The binder, a nanobody, covers a patch of β-strands and an adjoining loop on a DUF3139 domain-containing protein from Exiguobacterium. The strands present leucines and aromatic rings alongside a threonine and an aspartate, and the loop adds a serine, a leucine and a tyrosine. All structures and binding changes described here are computed, and none has been checked by experiment.

Target sequence: MHKRPLHNVLTVLGMMAVFCLGWWVWYVLNGSEAAEQRAVRAAETYVDTTYPEMELVVTDVTYLSLYDAKYYVLFASPSHVEAELWVRVTRAGDVVDDNIGDVANVSRSLDRRDAFD

Starting binder: QVQLQESGGGLVQAGGSLRLSCAASGYTSSIKAIAWYRQAPGKEREFVAIITRRSWTLYADSVKGRFTISRDNAKNTVYLQMNSLKPEDTAVYYCAAEAEGEYYDVDYWGQGTQVTVSS

In the starting model, the binder's CDR2 lies over the strands, with Trp56 against the target's Thr62, Leu64, Tyr72, Leu74 and Trp86. Framework residues Tyr37 and Phe47 join CDR3 in meeting the target loop, Ser65 to Tyr67. Each round makes one substitution in the reference, meaning the best design so far, which at first is the starting binder.

## Round 1: R54K

R54K, in CDR2, is predicted to be neutral and is not kept. Lysine rests against the target's Asp60 just as arginine does, so either long, positive side chain seems to suit this acidic neighbour.

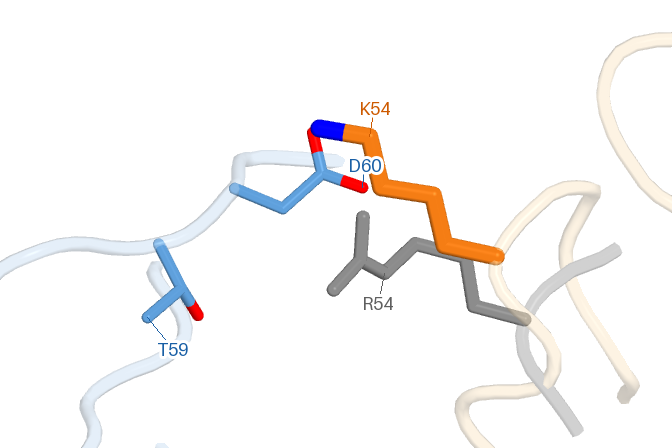
R54K near target Thr59 and Asp60, with the old side chain gray, the new one orange and target residues blue. These views use one predicted model apiece and draw its polar contacts as dashes; some don't hold up in repeat predictions, and the text doesn't count them.

## Round 2: E98Y

E98Y, in CDR3, scores far below the reference. Glu98 only grazes the target's Tyr63, Leu64 and Ser65, and with tyrosine the complex cannot be modelled reliably. The ring may be too bulky for the space beside the loop.

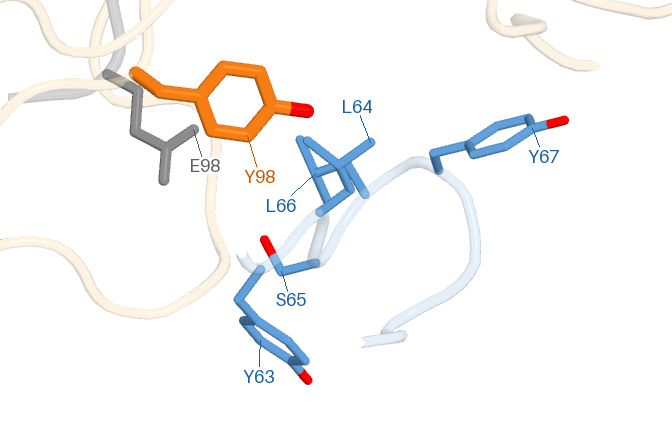
E98Y beside the target stretch from Tyr63 to Tyr67.

## Round 3: W56T

W56T makes a poorer predicted binder. The CDR2 tryptophan spreads across the target's Thr62, Leu64, Tyr72, Leu74 and Trp86, whereas the threonine variant has no dependable placement. A small polar side chain probably cannot cover this broad, mostly hydrophobic surface, and Trp56 stays.

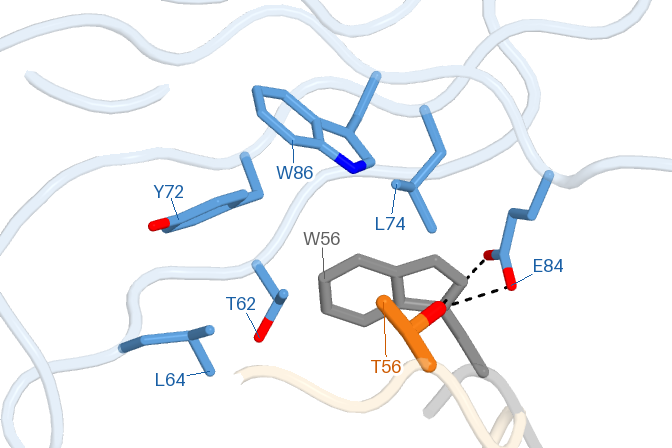
W56T among target Thr62, Leu64, Tyr72, Leu74, Glu84 and Trp86.

## Round 4: D107G

D107G, in CDR3, scores about level with the reference, which stands. Asp107 hydrogen-bonds to the target's Ser65 and leans on Leu66; glycine loses the bond and hardly reaches the leucine. The binder's Glu98 gains a hydrogen bond to the Ser65 backbone, which may offset the loss.

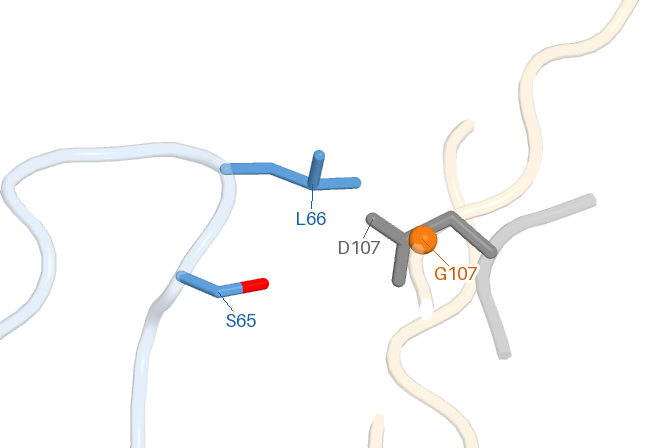
D107G next to target Ser65 and Leu66.

## Round 5: L58F

With L58F, in CDR2, predicted binding is essentially unchanged. Both side chains touch the target's Tyr67, but phenylalanine meets Trp86 in place of Tyr72. This looks like an even trade of aromatic partners, and leucine is retained.

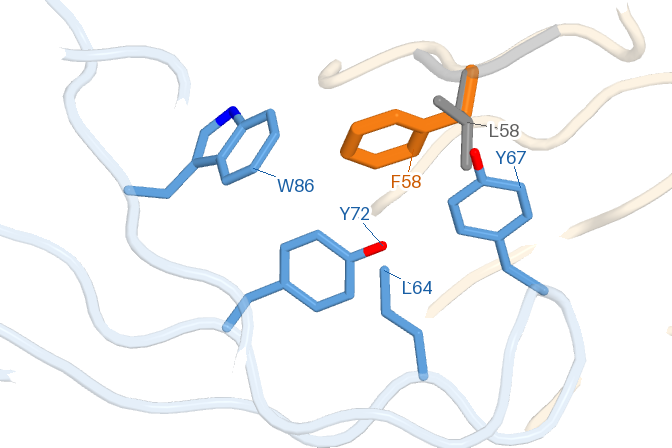
L58F with target Leu64, Tyr67, Tyr72 and Trp86, the old binder laid onto the new pose.

## Round 6: D107Q

D107Q outperforms the reference in silico and is carried forward. Glutamine keeps the contact with the target's Leu66 but gives up the hydrogen bond to Ser65. The binder's Tyr37 also loses its bond to the backbone of target Tyr67, and its Thr52 eases away from target Thr62. These losses do not explain a gain. One possibility is that an uncharged amide sits more comfortably beside a leucine than a carboxylate does, while keeping contact that glycine cannot.

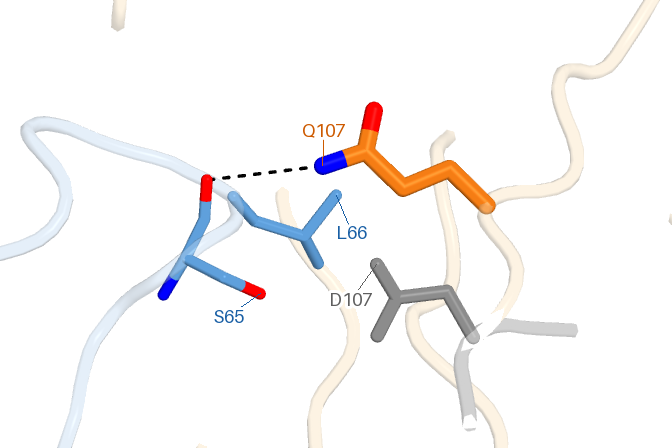
D107Q beside target Ser65 and Leu66.

## Round 7: Q107R

Q107R is expected to give a much weaker binder. The contacts alone would suggest otherwise: glutamine touches only the target's Leu66, while arginine also lies against Ser65 and hydrogen-bonds to its backbone. Partly shielding a long, charged side chain from water may cost more than those contacts return.

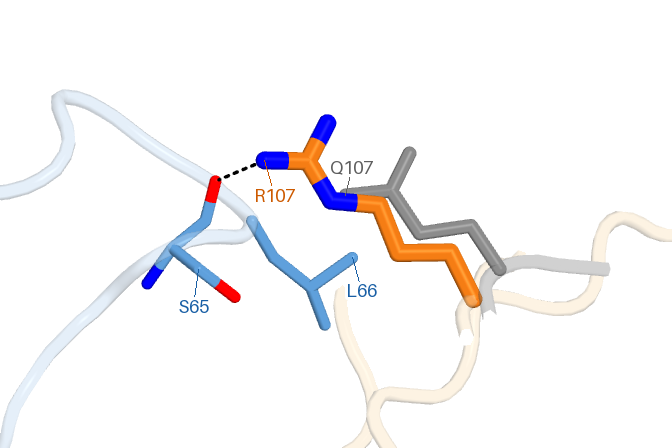
Q107R with target Ser65 and Leu66.

## Round 8: E98N

E98N underperforms in silico. In the current reference, Glu98 hydrogen-bonds to the target's Ser65 and touches Leu66. Asparagine does both, and the binder's Ala96 gains contact with Leu66, so the contacts leave the decline unexplained. The shorter side chain may reach the loop with poorer geometry.

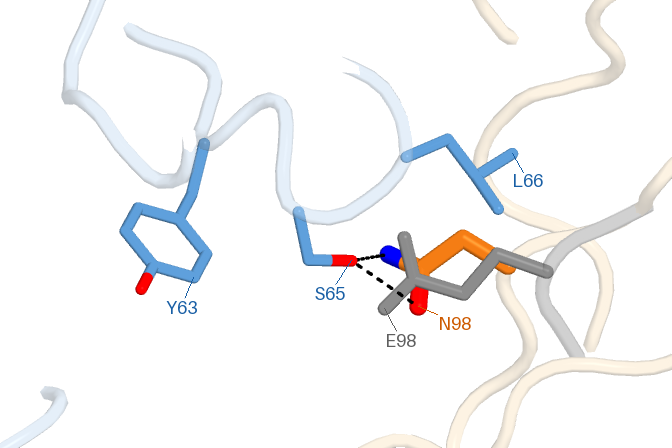
E98N near target Tyr63, Ser65 and Leu66.

## Round 9: E98F

E98F is predicted to be strongly deleterious. Where glutamate engages the target's Ser65 and Leu66, phenylalanine yields no trustworthy arrangement of the complex. Together with the tyrosine result, this suggests that the position cannot accommodate an aromatic ring, with or without a hydroxyl.

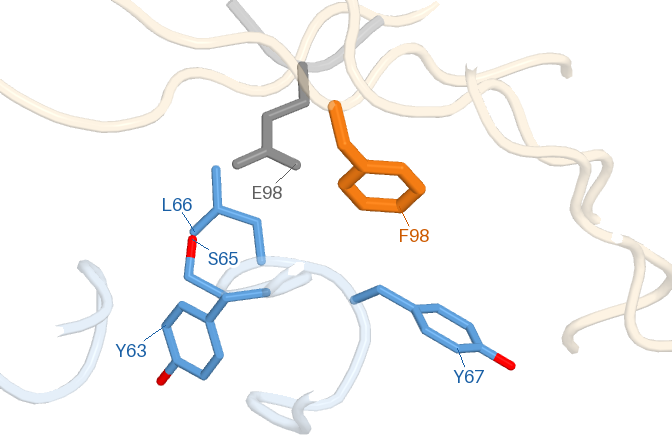
E98F with target Tyr63, Ser65, Leu66 and Tyr67.

## Round 10: I50S

I50S, in CDR2, is a far poorer predicted binder. In the reference, Ile50 nestles against the target's Leu64 and Leu66; with serine, the binder's placement becomes uncertain. A small hydroxyl-bearing side chain would probably leave the two leucines poorly covered.

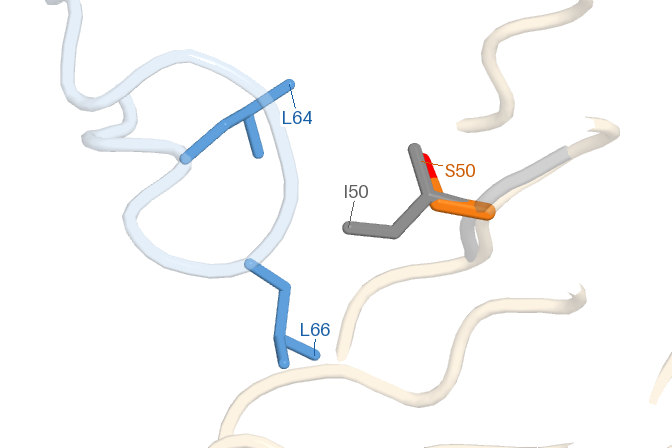
I50S with target Leu64 and Leu66, the variant laid onto the earlier design's pose.

## Round 11: I50K

I50K scores far below the reference. Isoleucine's contacts with target Leu64 and Leu66 again give way to an unreliable model. Lysine has the length that serine lacks but brings a charge to a greasy surface, so the two results point to a need for nonpolar bulk. Ile50 stays.

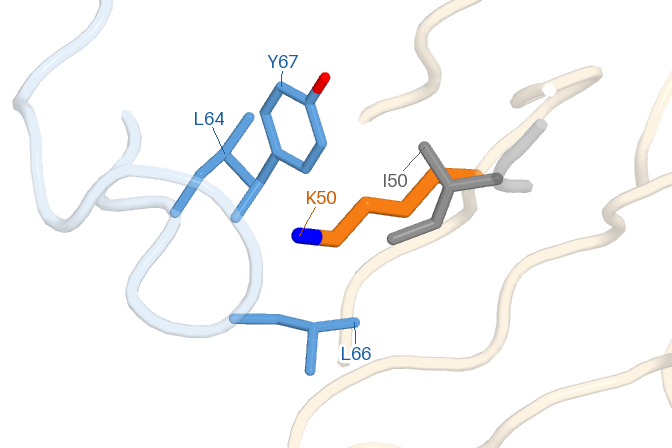
I50K near target Leu64, Leu66 and Tyr67.

## Round 12: R54W

R54W is neutral in silico and is not adopted. Arg54 forms a salt bridge with the target's Asp60 in this reference, whereas tryptophan lies across Asp60, Thr62 and Leu74, and the binder shifts. Its Lys32 gains hydrogen bonds to target Thr62 and the Tyr63 backbone, its Trp56 exchanges target Thr62 for Glu84, and its Ile50 leaves both target leucines. Gains and losses appear to cancel.

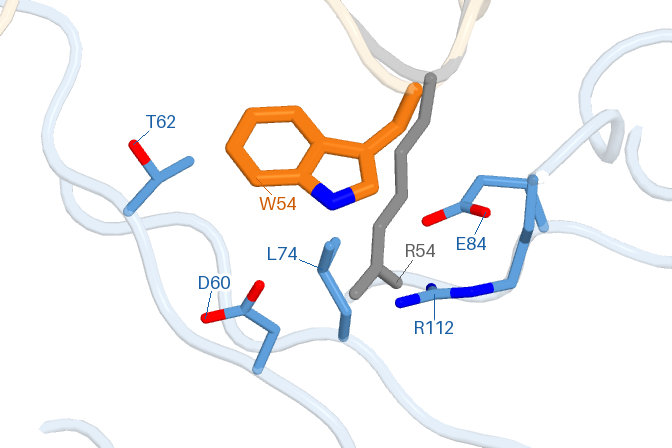
R54W with target Asp60, Thr62, Leu74, Glu84 and Arg112, the old binder laid onto the new pose.

## Round 13: T52Y

T52Y, in CDR2, is expected to bind about as well as the reference, which is retained. Threonine only brushes the target's Thr62 and Leu64; tyrosine presses on both, and the binder repositions. Its Lys32 hydrogen-bonds to target Thr62 and the Tyr63 backbone, and its Ser55 to target Glu84. However, its Ile50 loses both leucine contacts and its Arg54 loses the salt bridge. Filling one gap seems to open others.

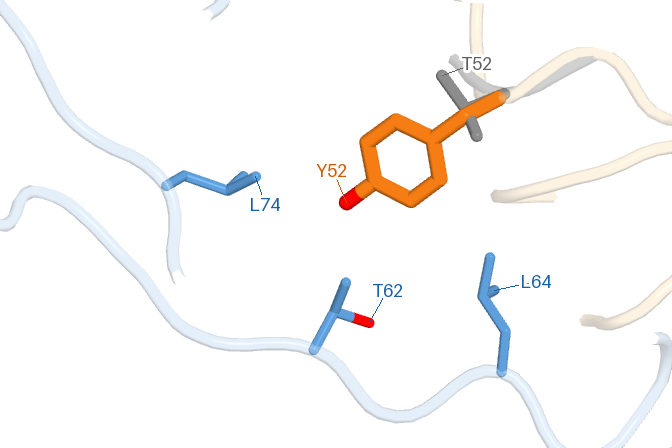
T52Y with target Thr62, Leu64 and Leu74, the old binder laid onto the new pose.

## Round 14: E98Q

E98Q is predicted to be beneficial, and the variant becomes the reference. Glutamate hydrogen-bonds to the target's Ser65 and touches Leu66. Glutamine bonds to the backbone of Tyr63, Ser65 and Leu66 and lies along Leu64 to Leu66, while the binder's Ala96 gains contact with Leu66.

The two side chains have nearly the same shape, but an amide can donate hydrogen bonds as well as accept them, which suits exposed backbone. Since asparagine underperforms, the benefit probably requires both the amide and the longer reach.

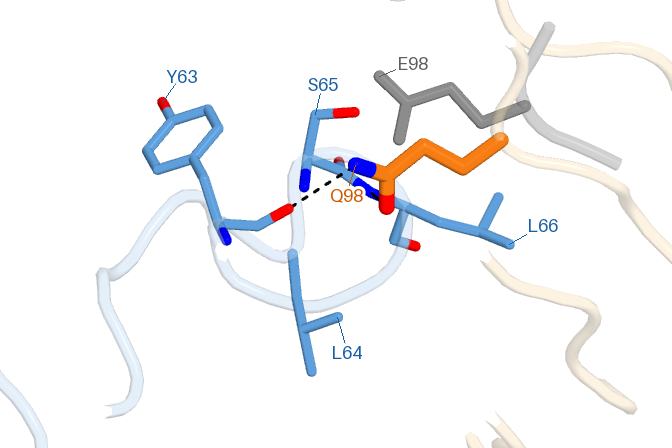
E98Q alongside target Tyr63, Leu64, Ser65 and Leu66.

## Round 15: Y103A

Y103A, in CDR3, scores on a par with the reference and is not kept. Tyrosine touches the target's Val28, outside the main patch, while alanine has no consistent partner. The binder's Leu58 also loses a contact with target Trp86. Neither contact appears to contribute much.

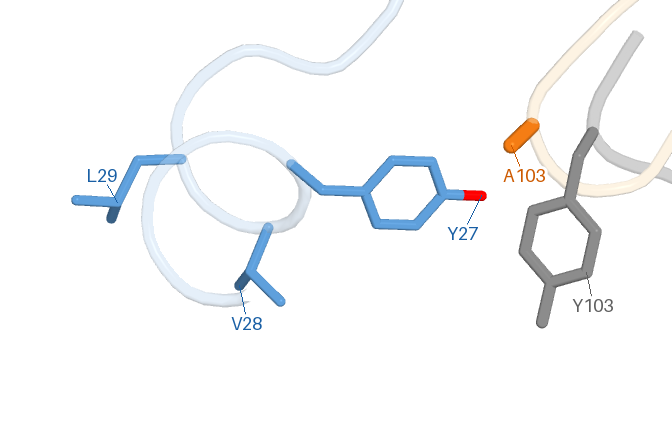
Y103A near target Tyr27, Val28 and Leu29.

## Round 16: D105N

D105N, in CDR3, is expected to weaken binding, so aspartate stays. Asp105 sits at the fringe of the target's Tyr63 and Ser65. Asn105 instead uses its own backbone to hydrogen-bond to target Asn30, and the binder's Ala35 loses touch with target Leu66. A looser fit around the loop may be responsible; replacing an acid with an amide evidently does not help everywhere.

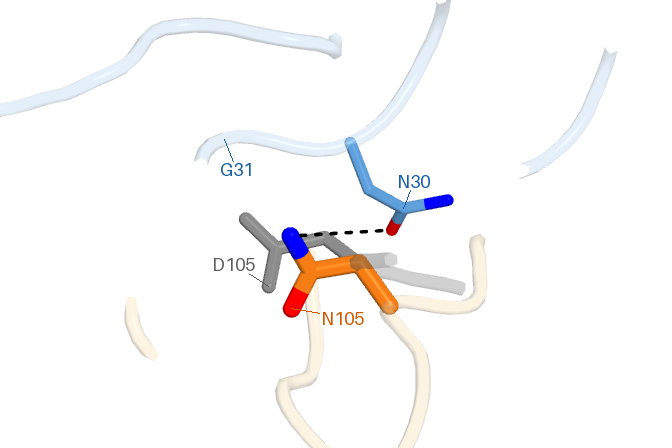
D105N with target Asn30 and Gly31, the old binder laid onto the new pose.

## Round 17: A96W

A96W, in CDR3, underperforms by a wide margin in silico. Alanine's methyl group already touches the target's Leu66, and the tryptophan variant cannot be placed with confidence. There is probably no room for an indole ring where the leucine sits.

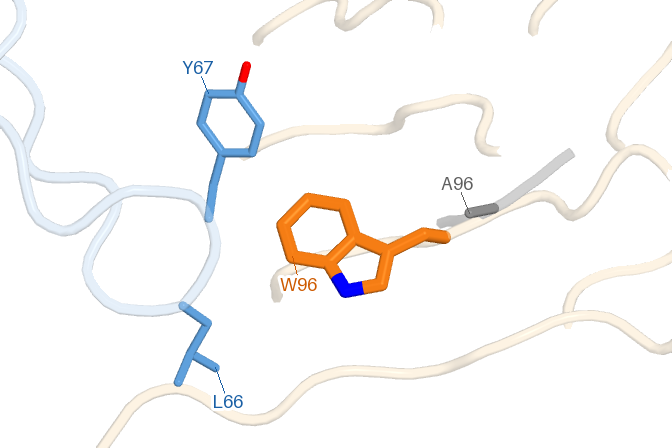
A96W next to target Leu66 and Tyr67.

## Round 18: Q107H

Q107H gives a better predicted binder and is carried forward. In the reference, Gln107 now hydrogen-bonds to the backbone of the target's Ser65 and touches Leu66. Histidine rests against both and hydrogen-bonds to Ser65, and the binder's Asp105 gains its own bond to that serine. A compact polar ring, likely uncharged, may combine packing and hydrogen bonding without the cost suggested for arginine.

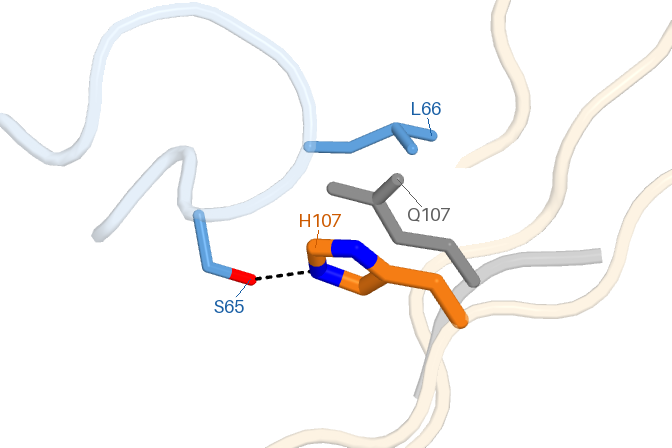
Q107H beside target Ser65 and Leu66.

## The resulting design and the target's preferences

The best design in the series carries E98Q/D107H, with position 107 passing through glutamine on the way. It is predicted to be a far stronger binder than the start, and its interface is modelled with confidence.

Final binder: QVQLQESGGGLVQAGGSLRLSCAASGYTSSIKAIAWYRQAPGKEREFVAIITRRSWTLYADSVKGRFTISRDNAKNTVYLQMNSLKPEDTAVYYCAAQAEGEYYDVHYWGQGTQVTVSS

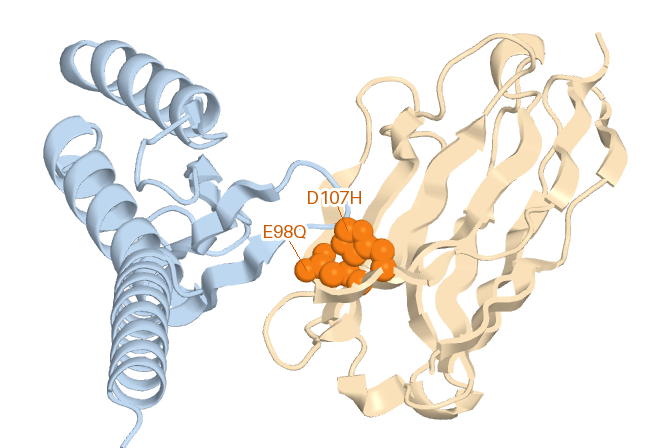
The whole final complex, with the target pale blue, the binder pale orange and side chains that differ from the start as orange spheres.

The predictions favor a binder that surrounds the target's Leu66 and offers hydrogen bonds to Ser65 and the nearby backbone. The binder's Ala35, Ala96, Gln98 and His107 enclose the leucine, and its Tyr37 bonds to the leucine's backbone. Of the residues tried, glutamine is preferred at binder position 98, histidine at 107 and aspartate at 105, and all three hydrogen-bond to the serine.

On the strands, the predictions favor hydrophobic cover: an aliphatic side chain at binder position 50 against target Leu64, and a large aromatic one at 56. The binder's Phe47 and Leu58 extend that cover to target Tyr67. Binder positions 52, 54, 58 and 103 tolerate the substitutions tried but gain nothing from them.

The binder changes to avoid, by these predictions, are aromatic rings at 96 or 98, a shorter amide at 98, asparagine at 105, arginine at 107, a polar or charged residue at 50, and a small polar one at 56.